# A minibinder for a Paenibacillus ORF6C domain-containing protein

A lone tryptophan sits among the arginines and lysines of this site on an ORF6C domain-containing protein from Paenibacillus. The binder facing it is a helical miniprotein of 68 residues. All structures and outcomes here are computed predictions, and none comes from an assay.

Target sequence: MSSQVVPQDRESLLILIQKKDEQIDSLQKRVICPRKYQDNLQAKGKNHIGKWATLAGESGYTVNRRRAITRMWGDYKKHFGGLRSYRDTLEIHYEDALHWIDAWSMPSYLMDTPTLE

Starting binder: YEFDLDEFVREYGEDDESLKYIYKNLGPKILVKYFGASFGYSEKEAKEDLRYFKKELKEEEKAKKKKQ

Predicted starting complex, target first:
Amino acid sequence: MSSQVVPQDRESLLILIQKKDEQIDSLQKRVICPRKYQDNLQAKGKNHIGKWATLAGESGYTVNRRRAITRMWGDYKKHFGGLRSYRDTLEIHYEDALHWIDAWSMPSYLMDTPTLE
Amino acid sequence: YEFDLDEFVREYGEDDESLKYIYKNLGPKILVKYFGASFGYSEKEAKEDLRYFKKELKEEEKAKKKKQ
Repeated sequence: MSSQVVPQDRESLLILIQKKDEQIDSLQKRVICPRKYQDNLQAKGKNHIGKWATLAGESGYTVNRRRAITRMWGDYKKHFGGLRSYRDTLEIHYEDALHWIDAWSMPSYLMDTPTLE
Repeated sequence: YEFDLDEFVREYGEDDESLKYIYKNLGPKILVKYFGASFGYSEKEAKEDLRYFKKELKEEEKAKKKKQ
């Protein structure tokens, strides 16, 4: 960006400012969550799956937690438009993402303890 | 080329096919690190999940042989 014409009259300057504001807003809508928010999402998901340890007993939790967390992030990624990873969540969606995780329900087939031992 | 676990997690989704690829092509030590980086597991938790993941793969392979 080596050159830019700057208008001299007030009305043209206000239109330019409005256009720049719209450009900034559009760019902000495409910003992914910063690393701290990504880590908060990770922790939120892990803790949500961990609630099932109390309900299903530790043995069931240990056996199924990978399947459960994989399923949850799979559903999550579909919900937010087919993300490759939850780490690609847009910053504007962060609060919705936290609420979505809280609302996610463990499928019944993951509540049973498999006989893998 | 330097291995970047955080970039690696983004390239491979948090799904079973990605986990199988990592295990078979990069080995169990990398999969344990992936569990930590992707799911927030402690080393102990990741090693426990590796054990169950290996059992699941053996059962899956056994089921495929029965269908053949």

Each mutant is made from, and compared with, the best design so far, called the template.

## Helix 3 and the acids of helix 4

The first mutant changes binder Gly36, which only grazes target Gln42, to Met. The edit is predicted to be neutral. Methionine makes hardly more contact than glycine, so its extra bulk seems to go unused, and the template is unchanged.

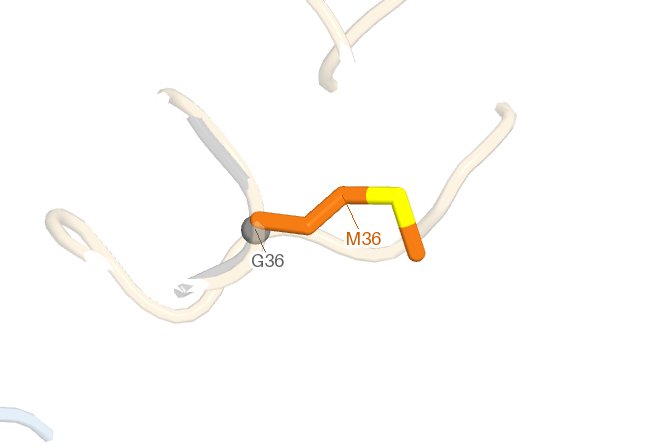
Gly36 to Met, with no target residue near enough to draw; close-ups show the old side chain in gray, the new one in orange and target residues in blue. In every panel, a dashed line is a polar contact in that particular model; the text counts only contacts that most of the models share.

Binder Ser38, whose backbone hydrogen-bonds to target Gln42 and Tyr86, becomes Ala. This mutant is predicted to bind more tightly and becomes the template. Ala38 keeps the Tyr86 bond, and binder Asp6 gains a salt bridge to target Arg87, although binder Arg10 loses hydrogen bonds. A small, helix-favoring side chain may suit a position that binds through its backbone.

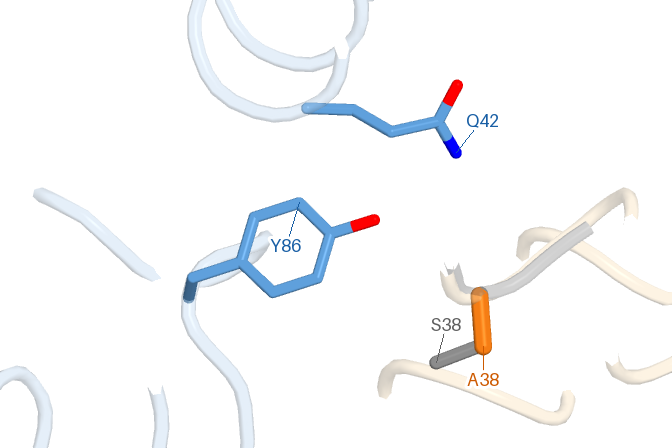
Ser38 to Ala, with target Gln42 and Tyr86.

In helix 4, binder Glu45 forms a salt bridge with target Lys46. Changing Glu45 to Asp is predicted to diminish binding. The shorter acid pairs with target Arg65 instead, which suggests that reaching Lys46 takes the length of glutamate.

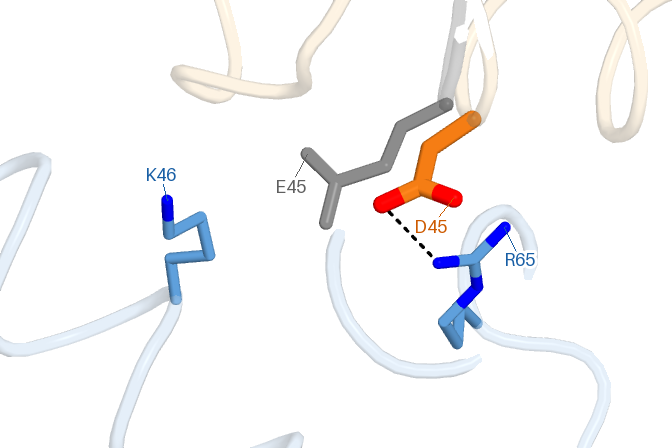
Glu45 to Asp, with target Lys46 and Arg65.

The next edit is binder Ala38 to Trp, where the backbone bonds to target Tyr86. The mutant is expected to be a far weaker binder. No reliable bound arrangement emerges, plausibly because an indole ring cannot fit where the backbone comes so close to the target.

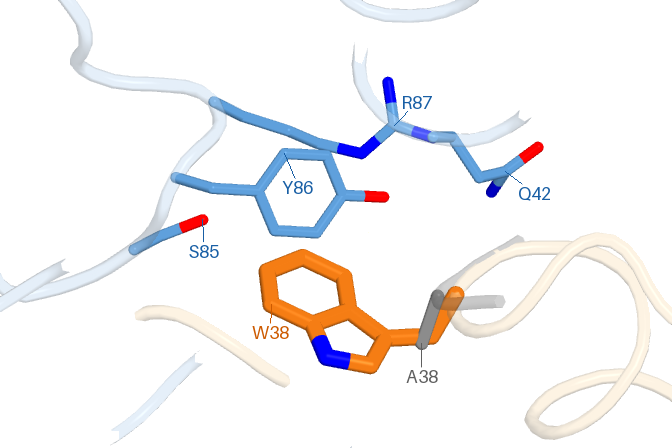
Ala38 to Trp, with target Gln42, Ser85, Tyr86 and Arg87.

Binder Ala37 makes backbone hydrogen bonds to target Gln42 and Arg87. With Ala37 changed to Met, the design is predicted to bind worse. Both bonds survive, but binder Asp6 loses contacts with target Arg35 and Arg87, so the longer side chain may disturb its surroundings.

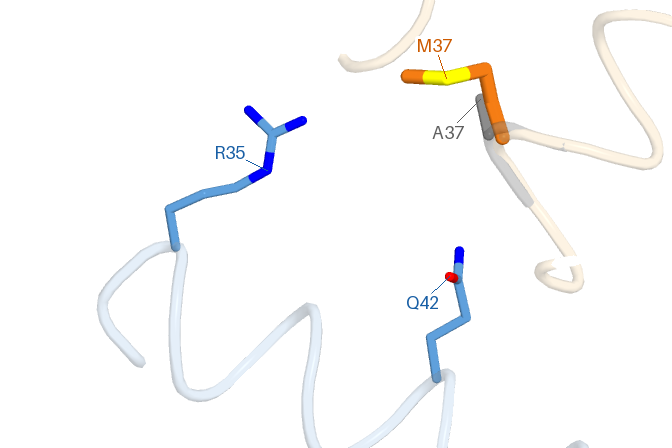
Ala37 to Met, with target Arg35 and Gln42.

Another mutant takes binder Glu56, salt-bridged to target Arg66, to Ile. Predicted binding is about the same, and the template stays. Ile56 rests against target Arg67, and this nonpolar contact may offset the lost charge pair.

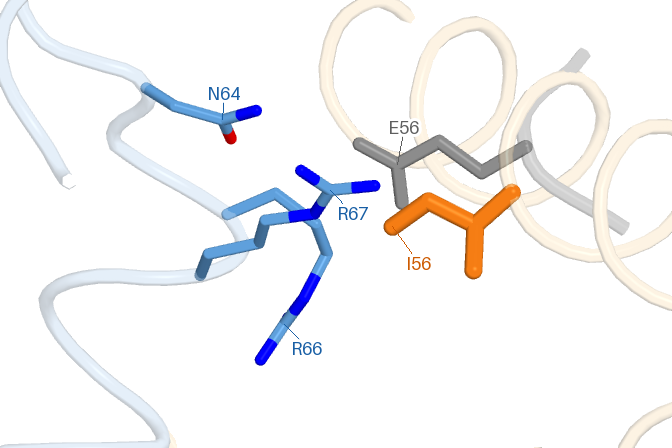
Glu56 to Ile, with target Asn64, Arg66 and Arg67.

## The loop after helix 3 and the Arg87 side of the target

Binder Tyr41 lies against target Lys46 in the template. The edit Tyr41 to Phe is predicted to be beneficial and is carried forward. The ring now leans on target Arg65. Without its hydroxyl, it may settle more easily among the hydrocarbon stems of these basic side chains.

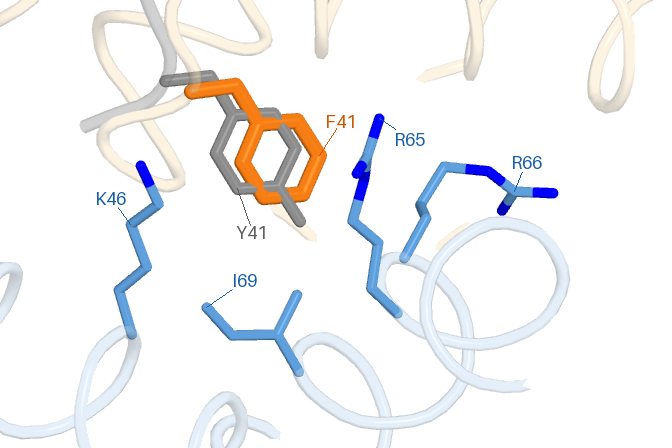
Tyr41 to Phe, with target Lys46, Arg65, Arg66 and Ile69.

Binder Ala37, with its backbone bonds to target Gln42 and Arg87, is next changed to Asn. The mutant is predicted to bind more weakly. Asn37 adds a hydrogen bond to Arg87, but binder Asp4 and Asp6 lose contacts with target Arg35. As with methionine, a larger side chain seems to cost contacts nearby.

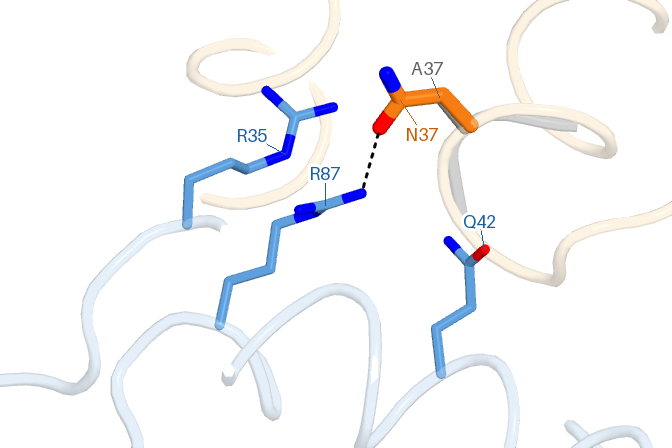
Ala37 to Asn, with target Arg35, Gln42 and Arg87.

In helix 1, binder Arg10 touches target Ile32 and Arg87 and forms a salt bridge with target Asp88. Arg10 to Tyr is predicted to be deleterious. Tyrosine stays against Arg87 and hydrogen-bonds to target Gln38 and, through backbone, Arg84. These contacts apparently cannot replace the charge pair with Asp88.

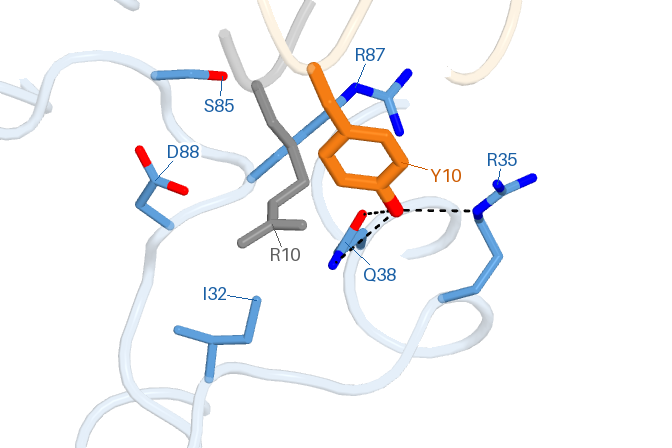
Arg10 to Tyr, with target Ile32, Arg35, Gln38, Ser85, Arg87 and Asp88.

## Around target Arg65 and Ile69

Binder Glu48, salt-bridged to target Arg65, becomes Gln. The edit is predicted to be neutral and is not kept. The amide still hydrogen-bonds to Arg65, and the charge may be dispensable because binder Asp49 also pairs with that arginine.

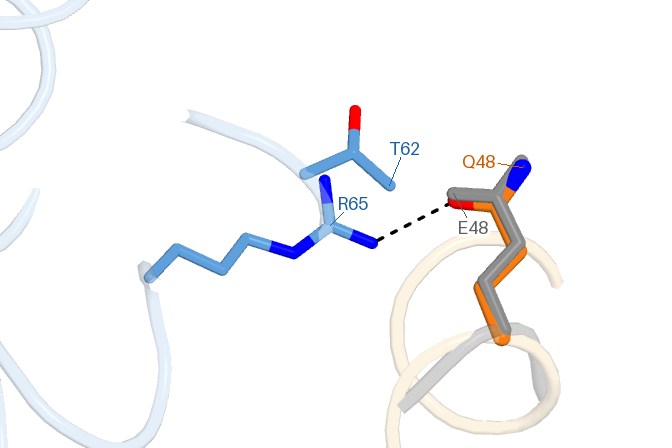
Glu48 to Gln, with target Thr62 and Arg65.

One mutant combines binder Phe39 to Thr with Glu45 to Ala. Phe39 nestles against target Ile69 and Trp73, while Glu45 pairs with target Lys46 and contacts Arg65. Together the edits are predicted to diminish binding greatly, and the model finds no dependable placement for the binder. An aromatic contact and a salt bridge are removed at once, so their shares cannot be separated.

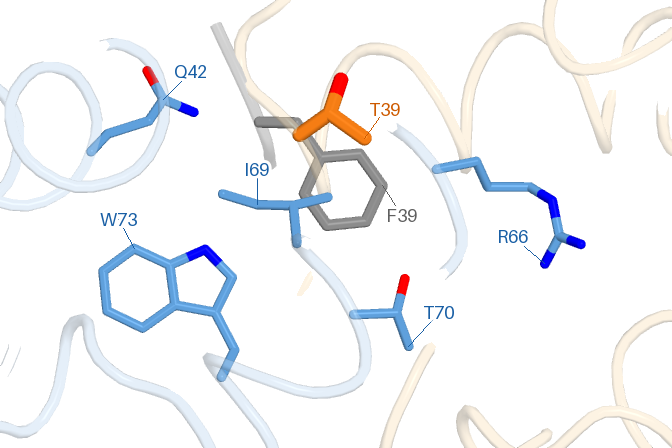
Phe39 to Thr, with target Gln42, Arg66, Ile69, Thr70 and Trp73.

## The Trp73 pocket and the binder's N-terminus

Binder Glu14, in the loop after helix 1, lies against target Trp73, Lys77, Ser85 and Tyr86, with a salt bridge to Lys77 and a hydrogen bond to Ser85. Changing Glu14 to Asp gives a mutant expected to be a weaker binder. Only the salt bridge remains, so aspartate seems too short to fill the pocket.

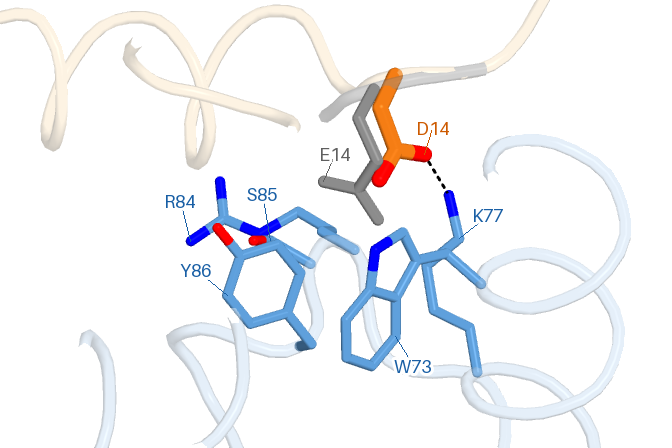
Glu14 to Asp, with target Trp73, Lys77, Arg84, Ser85 and Tyr86.

Binder Glu14 to Gln tests the same contacts with a neutral side chain of equal length. This mutant is predicted to bind worse. Gln14 keeps the Ser85 bond and most of the packing, and bonds to the backbone of target Tyr86, but loses Lys77. Charge therefore appears to matter as well as reach.

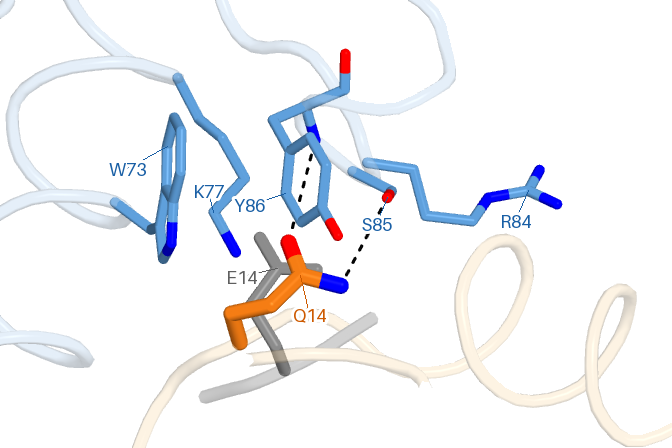
Glu14 to Gln, with target Trp73, Lys77, Arg84, Ser85 and Tyr86.

Near the N-terminus, binder Asp4 pairs with target Arg35. Asp4 to Lys leaves predicted binding essentially unchanged, and the template stands. The lysine has no lasting contact with the target, suggesting that this peripheral salt bridge contributes little.

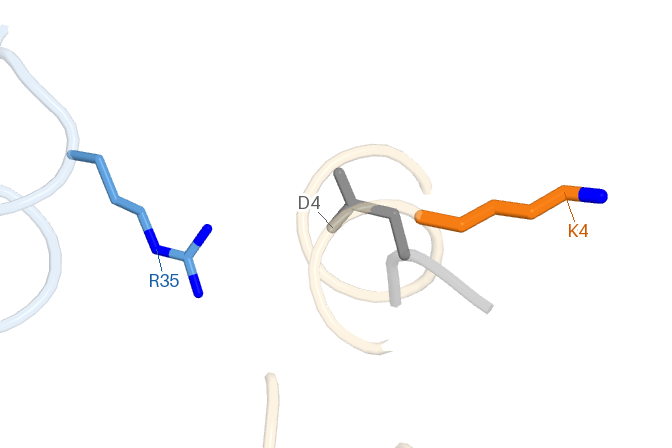
Asp4 to Lys, with target Arg35.

Binder Glu14, the partner of target Lys77 and Ser85, is then changed to Arg. The mutant is predicted to bind much more weakly. Arg14 still touches target Trp73 and Tyr86, but loses both polar links and brings its positive charge near target Arg87. Repulsion probably adds to the loss.

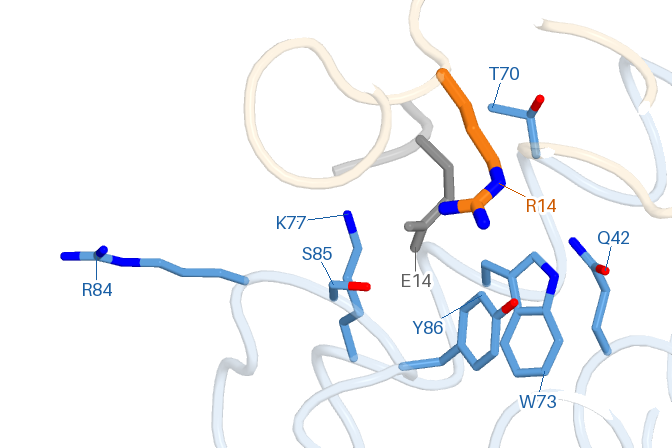
Glu14 to Arg, with target Gln42, Thr70, Trp73, Lys77, Arg84, Ser85 and Tyr86.

## Helix 2 and target Arg66

Two edits come together in the binder's helix 2, Asp16 to Glu and Leu19 to Gln. Asp16 forms a salt bridge with target Arg66, and Leu19 rests against the same arginine. The pair is predicted to boost binding, and this mutant becomes the template. Glu16 keeps the salt bridge, while Gln19 hydrogen-bonds to target Arg66 and Thr70, and binder Phe41 gains contact with target Lys46 and Ile69. Polar partners may suit this patch, though neither edit is tested alone.

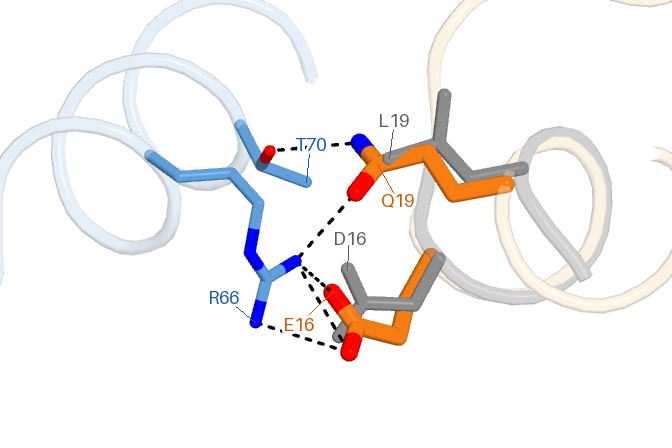
Asp16 to Glu and Leu19 to Gln, with target Arg66 and Thr70.

## The face toward target Gln42 and Lys46

Binder Gly40 makes a backbone hydrogen bond to target Lys46, and binder Glu48 pairs with target Arg65. A mutant with Gly40 to Glu and Glu48 to Tyr is expected to be a much weaker binder. Glu40 keeps the backbone bond, adds a salt bridge to Lys46 and touches target Gln42. Tyr48 makes no consistent contact, and binder Asp6, Val9 and Glu16 lose contacts elsewhere. The loop may need glycine's flexibility, but either edit could be responsible.

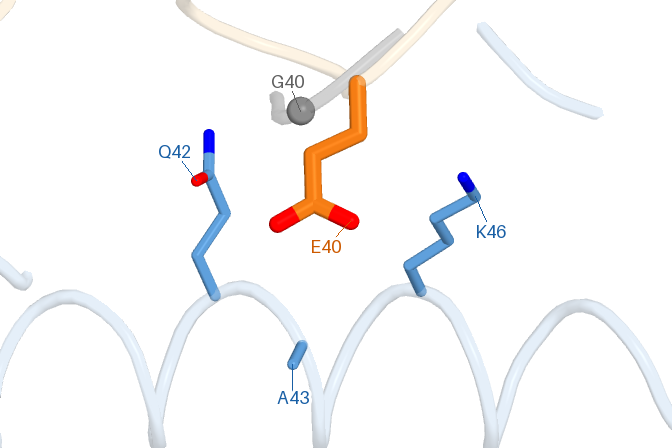
Gly40 to Glu, with target Gln42, Ala43 and Lys46.

Binder Ala37 to Arg is combined with Phe39 to Val. Ala37 bonds through its backbone to target Gln42 and Arg87, and Phe39 contacts target Ile69 and Trp73. The mutant is predicted to bind far worse. Arg37 loses the Arg87 bond, and Val39 reaches Ile69 but not Trp73. Added bulk and positive charge at one position and a missing ring at the other could both contribute.

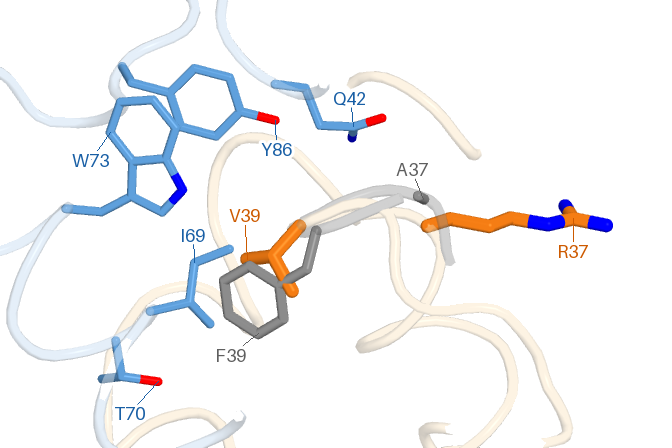
Ala37 to Arg and Phe39 to Val, with target Gln42, Ile69, Thr70, Trp73 and Tyr86.

## The complete interface

The best design carries Asp16 to Glu, Leu19 to Gln, Ser38 to Ala and Tyr41 to Phe. It is predicted to bind far more tightly than the starting binder, and its interface is modelled with confidence.

Final binder: YEFDLDEFVREYGEDEESQKYIYKNLGPKILVKYFGAAFGFSEKEAKEDLRYFKKELKEEEKAKKKKQ

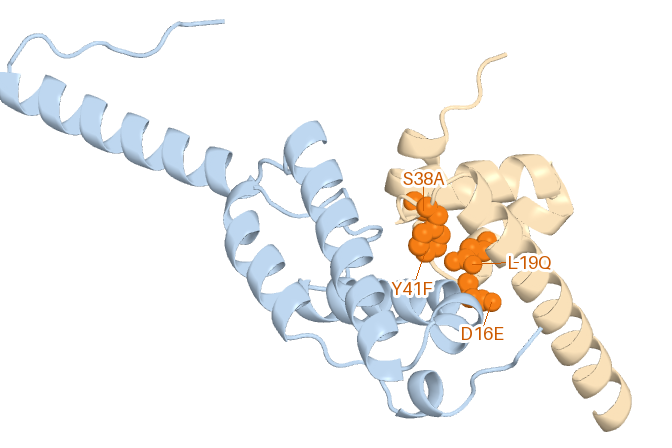
The final complex, with the target in pale blue, the binder in pale orange and the side chains that differ from the start as orange spheres.

## What the target wants

The predictions favor a binder that meets this basic surface with acids of the right length. Binder position 14 needs glutamate, which both fills the pocket at target Trp73 and pairs with Lys77. Glutamate is also preferred to aspartate at 45, opposite target Lys46, while binder Arg10 supplies a partner for target Asp88. Around target Arg66 and Thr70, binder Glu16 and Gln19 are favored as a pair. The charges at binder positions 4, 48 and 56 each appear replaceable.

At the end of helix 3, the predictions favor alanine at binder positions 37 and 38, where the backbone bonds to target Gln42, Tyr86 and Arg87. Phenylalanine is preferred to tyrosine at 41. Binder Phe39, against target Ile69 and Trp73, and Gly40 are best retained, although the evidence for both comes only from double mutants. The main things to avoid are bulk at 37 or 38, a shorter acid at 14 or 45, and a neutral or, above all, positive side chain at 14.